# Reading the interface of a minibinder for a glycerophosphodiester phosphodiesterase family protein

The starting design is a 74-residue minibinder that meets its target with one helix and part of a β-sheet. The target is a glycerophosphodiester phosphodiesterase family protein from Eubacteriales, possibly just one domain of it.

Target sequence: MGDTKIWAHRGASEYAPENTLEAFELAVAQGADGVELDVQLTKDGELVVIHDETIDRTSNGRGNVIEYTLKELKNFNFNCSNPNYVYAEIPTLKEVYELLKPTNLIINVELKTGIIFYEGIEEKVLKLSKDMDFEDRVIYSSFNHYTIKKIKELNNKARTGLLYCDGWIGILEYAKN

Starting binder: EHVFYLSIGDLDVDADIEEHGENVYLRVETPDGDTLRLDFPLEMVENPRFQELIAQRIKMKTGKEVEVDLRVEQ

Folding the sequences together gives this model.
Amino acid sequence: MGDTKIWAHRGASEYAPENTLEAFELAVAQGADGVELDVQLTKDGELVVIHDETIDRTSNGRGNVIEYTLKELKNFNFNCSNPNYVYAEIPTLKEVYELLKPTNLIINVELKTGIIFYEGIEEKVLKLSKDMDFEDRVIYSSFNHYTIKKIKELNNKARTGLLYCDGWIGILEYAKN
Amino acid sequence: EHVFYLSIGDLDVDADIEEHGENVYLRVETPDGDTLRLDFPLEMVENPRFQELIAQRIKMKTGKEVEVDLRVEQ
Repeated sequence: MGDTKIWAHRGASEYAPENTLEAFELAVAQGADGVELDVQLTKDGELVVIHDETIDRTSNGRGNVIEYTLKELKNFNFNCSNPNYVYAEIPTLKEVYELLKPTNLIINVELKTGIIFYEGIEEKVLKLSKDMDFEDRVIYSSFNHYTIKKIKELNNKARTGLLYCDGWIGILEYAKN
Repeated sequence: EHVFYLSIGDLDVDADIEEHGENVYLRVETPDGDTLRLDFPLEMVENPRFQELIAQRIKMKTGKEVEVDLRVEQ
């Protein structure tokens, strides 16, 4: 008997603003087995959860994520992918781990290193996962194959997924094996 | 249109809950002076798993474990 796994891409993003705590908590309540999310770095080196290198599409602000501090980013309203929500903050990856700690969900963490090569992002994600006892609950993915190689070099037990331009869903199953 | 009961046990907070469209907006002012803002579908109000997530959000903000009882009274 095969079980179908339910993955919420950027959280329950059809029902809540993508890549927000609201989307992740809704995915849990709706019975998802896992969430996928995207991480980038801020100017001050914080891991934030957002798909685009800019904030223009998902928030009331403009500009590159890397050019803002976390504090500055927290002042924007990230509700724009679902304006039925009055307000949503950009989360840190730490906040997502804290939210999901009491659940059993698996988290696919996509490192957005294909356009901006964030120095140290691999070490930061792995350290956070270790510090919060999340190593067994995270799959690390990227379109940048160097990133995946570096993650495996830093932690040879890390579960990883390689993403390709023409698809990605099957990669989670591939990396798990 | 709906009347809500909200109890956040063992934490002295001011809380405000409003219905807007098919969503509910919950504002909790914490003892430390921070504000937690939660927005979620009305259908989640009496979902026990979702109430645990509200409690987790409060724990993230305050460091305190709480029990949340949120119901529609009408």

All structures and binding outcomes here are computed, not measured.

On the sheet, binder H20 and Y25 rest against V86 in a target loop, while binder D39 lies against target Y85 and hydrogen-bonds to the V86 backbone. Binder P41 and M44 cover target L26. The binder's helix lays R49, F50, L53, Q56, R57 and M60 across a mostly helical target surface, where L21, V28, A29 and L99 sit among glutamates.

Each round changes the template, meaning the best design so far, and is judged against it.

## Round 1: D39L

D39L makes the binder much less likely to bind, by the model. In strand 4, the aspartate hydrogen-bonds to the backbone of target V86. Leucine is similar in size but cannot make that bond, which may be why the variant has no reliable placement on the target. The template stays.

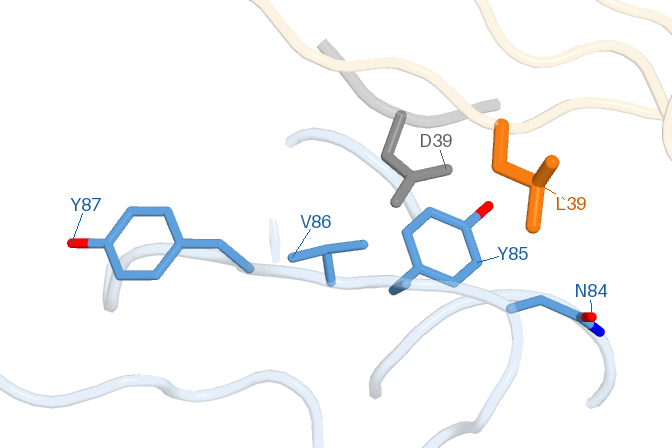
D39L near target N84, Y85, V86 and Y87, with the old side chain gray, the new one orange and target residues blue. These views use one predicted model apiece and draw its polar contacts as dashes; the text follows the consensus of the predictions, so the two can differ.

## Round 2: M44F

With M44F, the model rates binding less likely. This loop methionine touches target L26. Phenylalanine keeps that contact and reaches target A29 and Q30, but binder R49 loses its hydrogen bond to the target V28 backbone. The rigid ring may fit less comfortably despite touching more, and it is dropped.

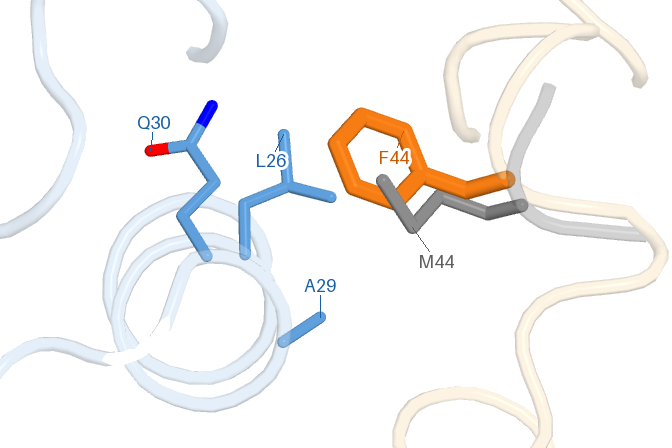
M44F beside target L26, A29 and Q30.

## Round 3: L38N

L38N is more likely to bind, by the model. The strand 4 leucine has no consistent contact with the target, whereas asparagine hydrogen-bonds to target E25. An amide donor suits a carboxylate, which plausibly explains the gain. Binder R49 again loses its bond to the target V28 backbone, so that loss alone probably does not explain round 2. The template now carries N38.

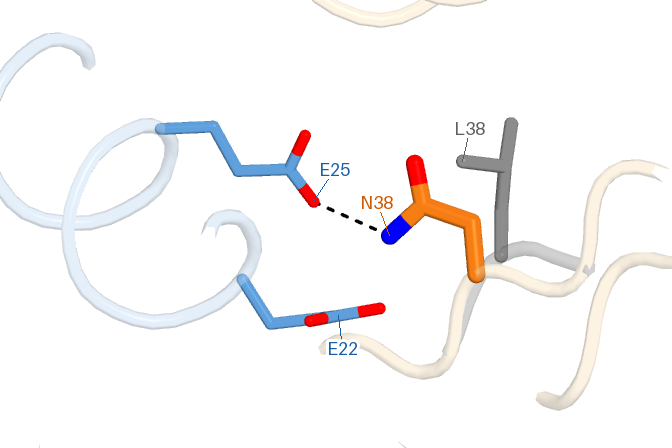
L38N with target E22 and E25.

## Round 4: D39L and R57F

Combining D39L with R57F leaves a design far less likely to bind, with no convincing modelled pose. Besides removing the aspartate's hydrogen bond, it takes away a helix arginine that lies along target L21 and L99 and forms salt bridges with target E22 and E25. Phenylalanine cannot pair with those charges. Still, D39L was already damaging alone, so the cost of R57F is unknown. Neither is kept.

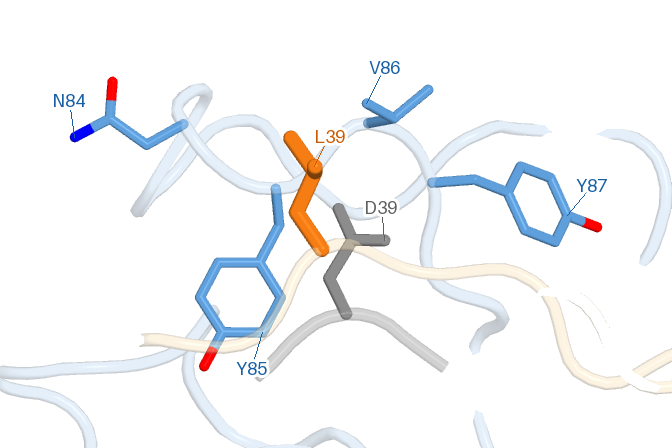
D39L laid onto the earlier design's pose, near target N84, Y85, V86 and Y87.

## Round 5: R49E and F50W

The model finds the R49E and F50W variant much less likely to bind. Both helix positions originally touch target A29, and both lose it: binder E49 retains only target V28, and W50 only target E25. Binder H20 gains contact with target N84. Extra negative charge near an acidic surface, an oversized ring, or both could be responsible. The template is unchanged.

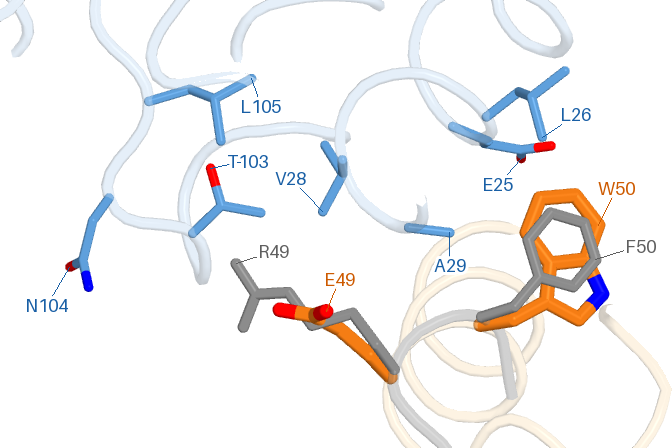
R49E and F50W, with target residues including E25, L26, V28 and A29.

## Round 6: R57H and M60K

After R57H and M60K, binding is far less likely by the model, which cannot settle on a pose. Histidine is shorter than arginine and mostly neutral, so it probably cannot sustain the salt bridges to target E22 and E25. Binder M60 lies against target E95, E98 and L99; lysine might suit the acids but offers the leucine a less greasy partner. The effects cannot be separated, and both substitutions are discarded.

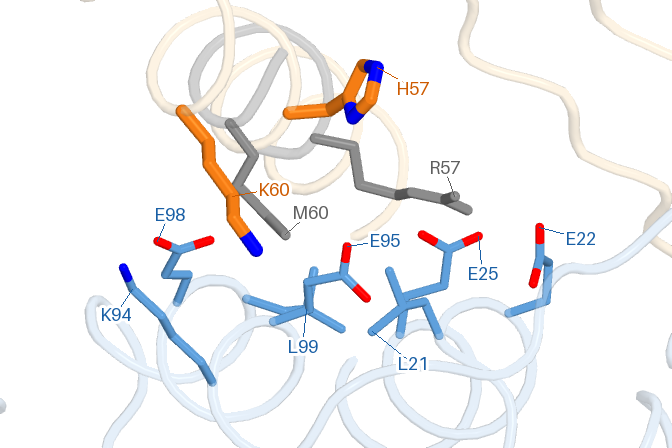
R57H and M60K laid onto the earlier design's pose, near target L21, E22, E25, E95, E98 and L99.

## Round 7: P41S

P41S alone makes predicted binding much less likely. The strand 4 proline sits against target L26, while the serine variant cannot be placed with confidence. Serine offers less nonpolar surface and frees a backbone that proline restrains, and either could matter. Proline stays.

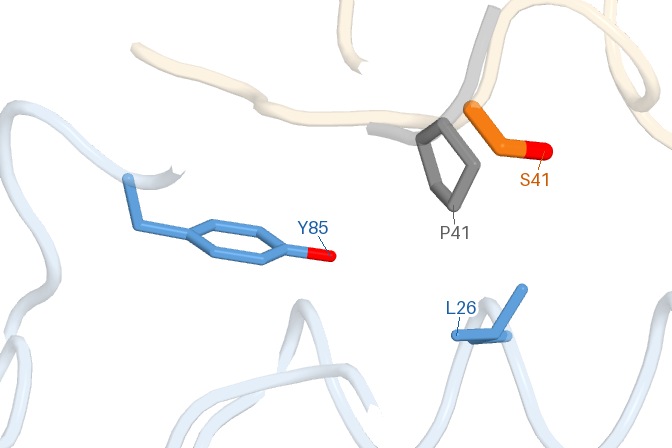
P41S near target L26 and Y85.

## Round 8: R49Y

Substituting R49Y gives a design less likely to bind, by the model. In the template, this helix arginine leans on target V28 and A29, but tyrosine makes no lasting contact. A flexible chain seems to follow this surface better than a stiff ring, so R49 remains.

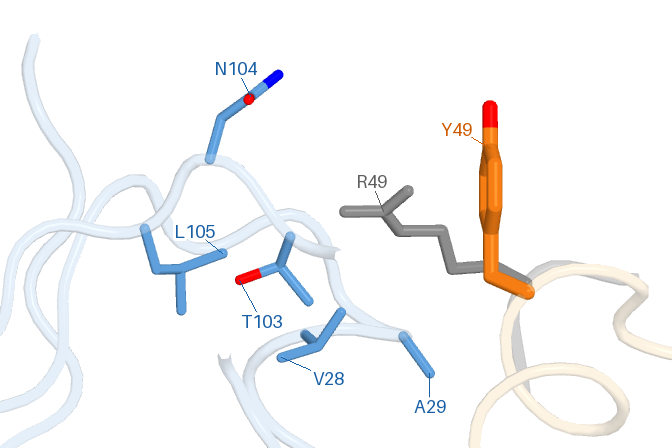
R49Y with target V28, A29, T103, N104 and L105.

## Round 9: N47R

By the model, N47R is far less likely to bind. The loop asparagine only grazes target A29, yet with arginine no dependable pose emerges. So light a contact does not explain the result; perhaps asparagine helps shape the turn into the binder's helix. It is retained.

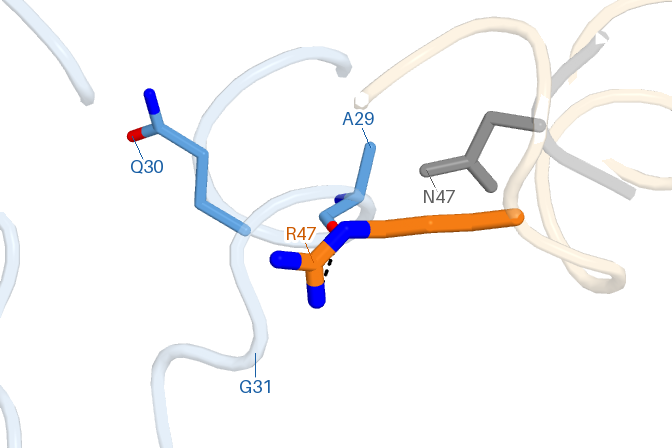
N47R near target A29, Q30 and G31.

## Round 10: R37S and D39E

R37S with D39E, both in strand 4, comes out much less likely to bind in the model. Binder R37 rests on target Y87, whereas serine loses that ring and just brushes target E22. Binder E39 preserves the contact with target Y85 and the bond to the V86 backbone, and also packs against V86. The lost tyrosine contact is the visible suspect, but the longer acid could also strain the fit. Both are rejected.

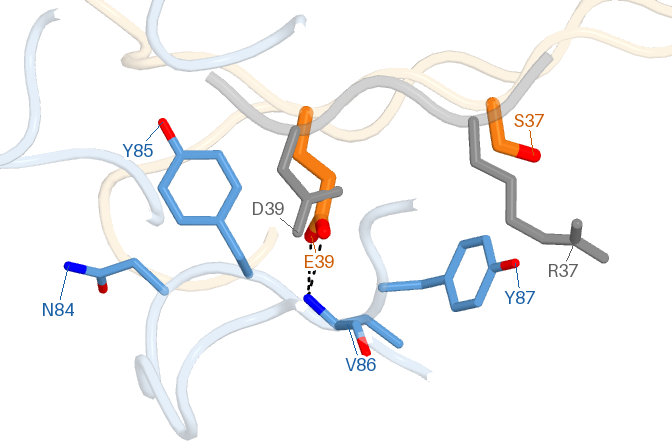
R37S and D39E beside target N84, Y85, V86 and Y87.

## Round 11: N38D and N47D

The modelled chance of binding falls sharply with N38D and N47D, and no trustworthy pose remains. Aspartate at binder position 38 would replace the hydrogen bond to target E25 with like charges facing each other. Position 47 would put further negative charge near target A29. Repulsion is a reasonable inference, though neither substitution is tested alone. Both asparagines stay.

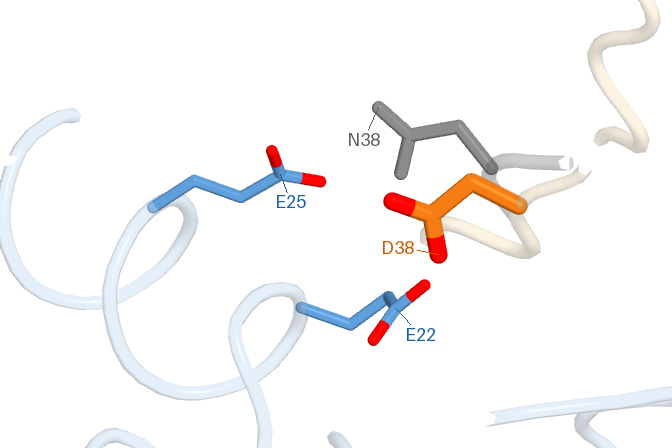
N38D laid onto the earlier design's pose, near target E22 and E25.

## Round 12: Q56F

Q56F leaves the binder far less likely to bind, according to the model. The helix glutamine hydrogen-bonds to the backbone of target E98 while touching L99 and P102. Phenylalanine adds bulk and cannot supply that bond, which may account for its lack of a credible pose. Glutamine is kept.

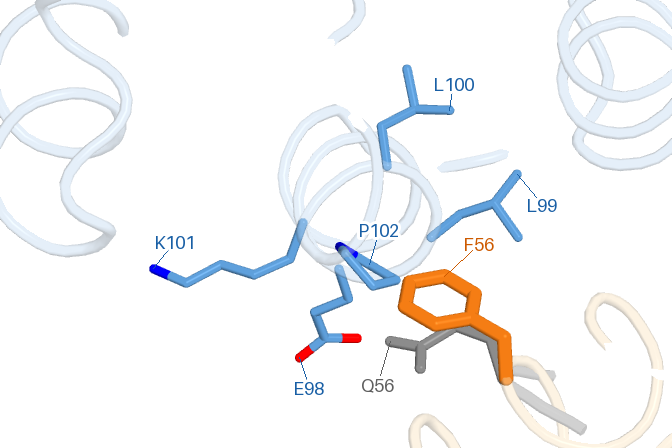
Q56F laid onto the earlier design's pose, beside target E98, L99, L100, K101 and P102.

## Round 13: L53A

For L53A, the model's verdict is less likely to bind. The helix leucine contacts target E25 and V28, but alanine reaches only E25. Binder N47 gains a hydrogen bond to the target A29 backbone, apparently too little to offset the lost nonpolar packing. The template keeps leucine.

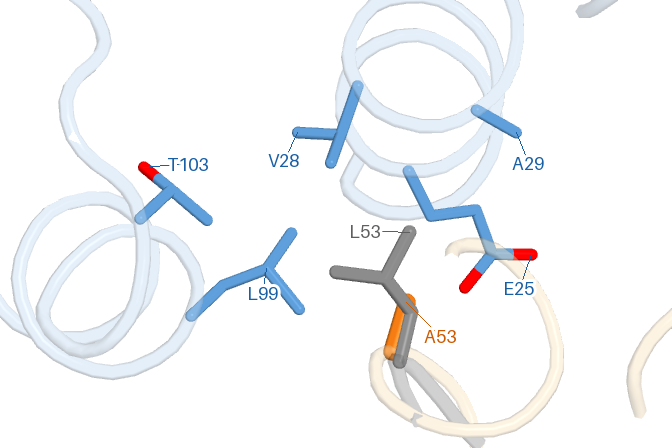
L53A with target E25, V28, A29, L99 and T103.

## Round 14: N23K and F50I

Together, N23K and F50I are much less likely to bind, by the model. In strand 3, lysine turns a faint contact with target N84 and Y85 into firmer packing against Y85. In the helix, isoleucine keeps target A29 but loses E25, while binder L53 gains target L99. Isoleucine's short, branched shape may fit poorly, but the lysine could also be at fault. Neither carries forward.

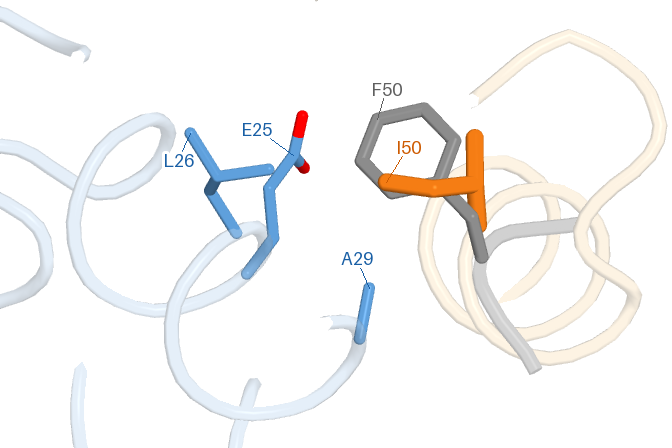
F50I beside target E25, L26 and A29.

## Round 15: E52Q

E52Q is about as likely to bind as the template, by the model. Neither side chain at this helix position engages the target consistently, which fits the indifference to removing its charge. Glutamate stays.

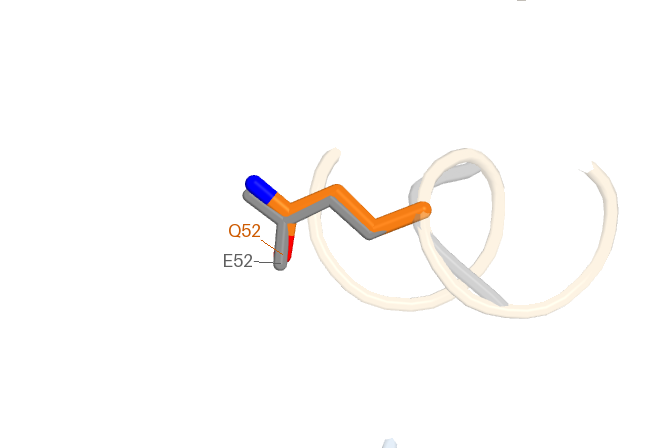
E52Q, with no target residue close enough to draw.

## Round 16: F50M and L53M

With F50M and L53M in the helix, the model judges the binder more likely to bind. Binder M50 retains target E25 and A29 and adds L26. Binder M53 retains target E25 and V28 and extends to L99 and T103. Binder N47 also gains a hydrogen bond to the target A29 backbone. Long, flexible side chains appear to fill this surface well, although the credit belongs to the pair. Both enter the template.

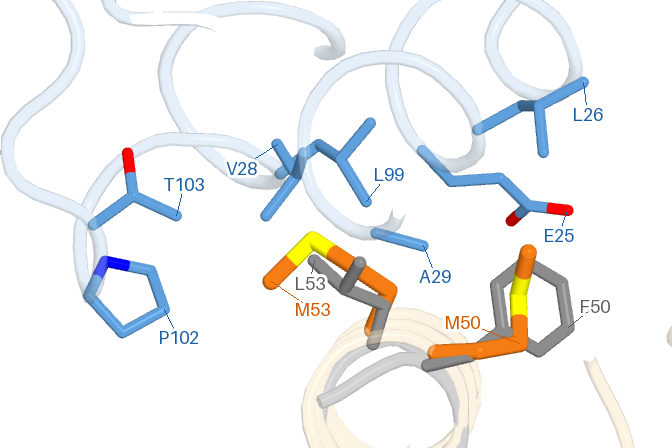
F50M and L53M, with target residues including E25, L26, V28, A29, L99 and T103.

## Round 17: E22Q and R49Q

E22Q plus R49Q leaves the predicted likelihood of binding essentially unchanged. The binder's loop residue E22 only skims target Y15 and N84, while Q22 forms a backbone hydrogen bond with N84. Binder R49 now touches target A29 and hydrogen-bonds to its backbone; glutamine keeps the contact but not the bond. These changes may cancel, or both may be minor. The template stands.

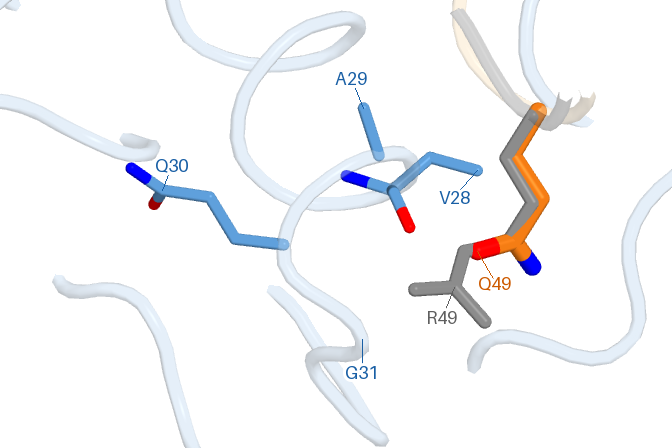
R49Q near target V28, A29, Q30 and G31.

## What this target wants from a binder

The best design comes from round 16 and carries L38N, F50M and L53M. By the model, it is far more likely to bind than the starting design, and its interface is confidently predicted.

Final binder: EHVFYLSIGDLDVDADIEEHGENVYLRVETPDGDTLRNDFPLEMVENPRMQEMIAQRIKMKTGKEVEVDLRVEQ

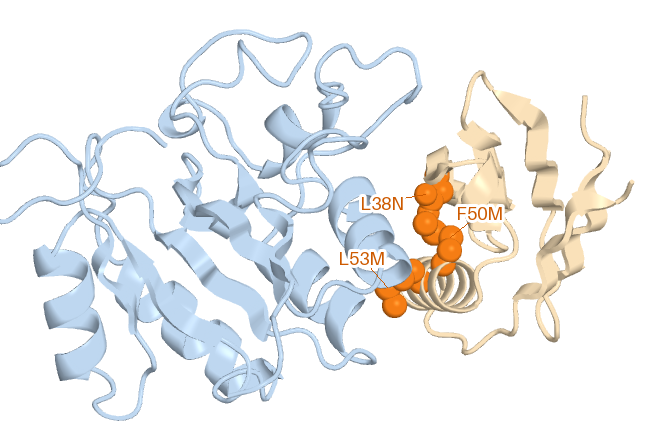
The final complex, with the target pale blue, the binder pale orange and side chains that differ from the start as orange spheres.

The predictions favor flexible, nonpolar side chains over target L26, V28, A29 and L99. Methionines at binder positions 50 and 53 work together here, supported by P41 and M44 against target L26.

Around that patch, they favor specific polar partners: binder N38 for target E25, D39 for the target V86 backbone, and Q56 for the target E98 backbone. Binder N47 and R49 bond to the target A29 backbone, though glutamine at 49 is tolerated alongside E22Q. Binder R57's salt bridges, M60's packing and R37's contact with target Y87 look worth preserving, but these positions change only in pairs. Binder H20, N23 and Y25 complete the sheet's contact with the target's loops.

The predictions argue against aromatic rings at binder positions 44, 49 and 56, leucine at 39, serine at 41, arginine at 47 and alanine at 53. Less certainly, they discourage new acids facing target E25 and its neighbors.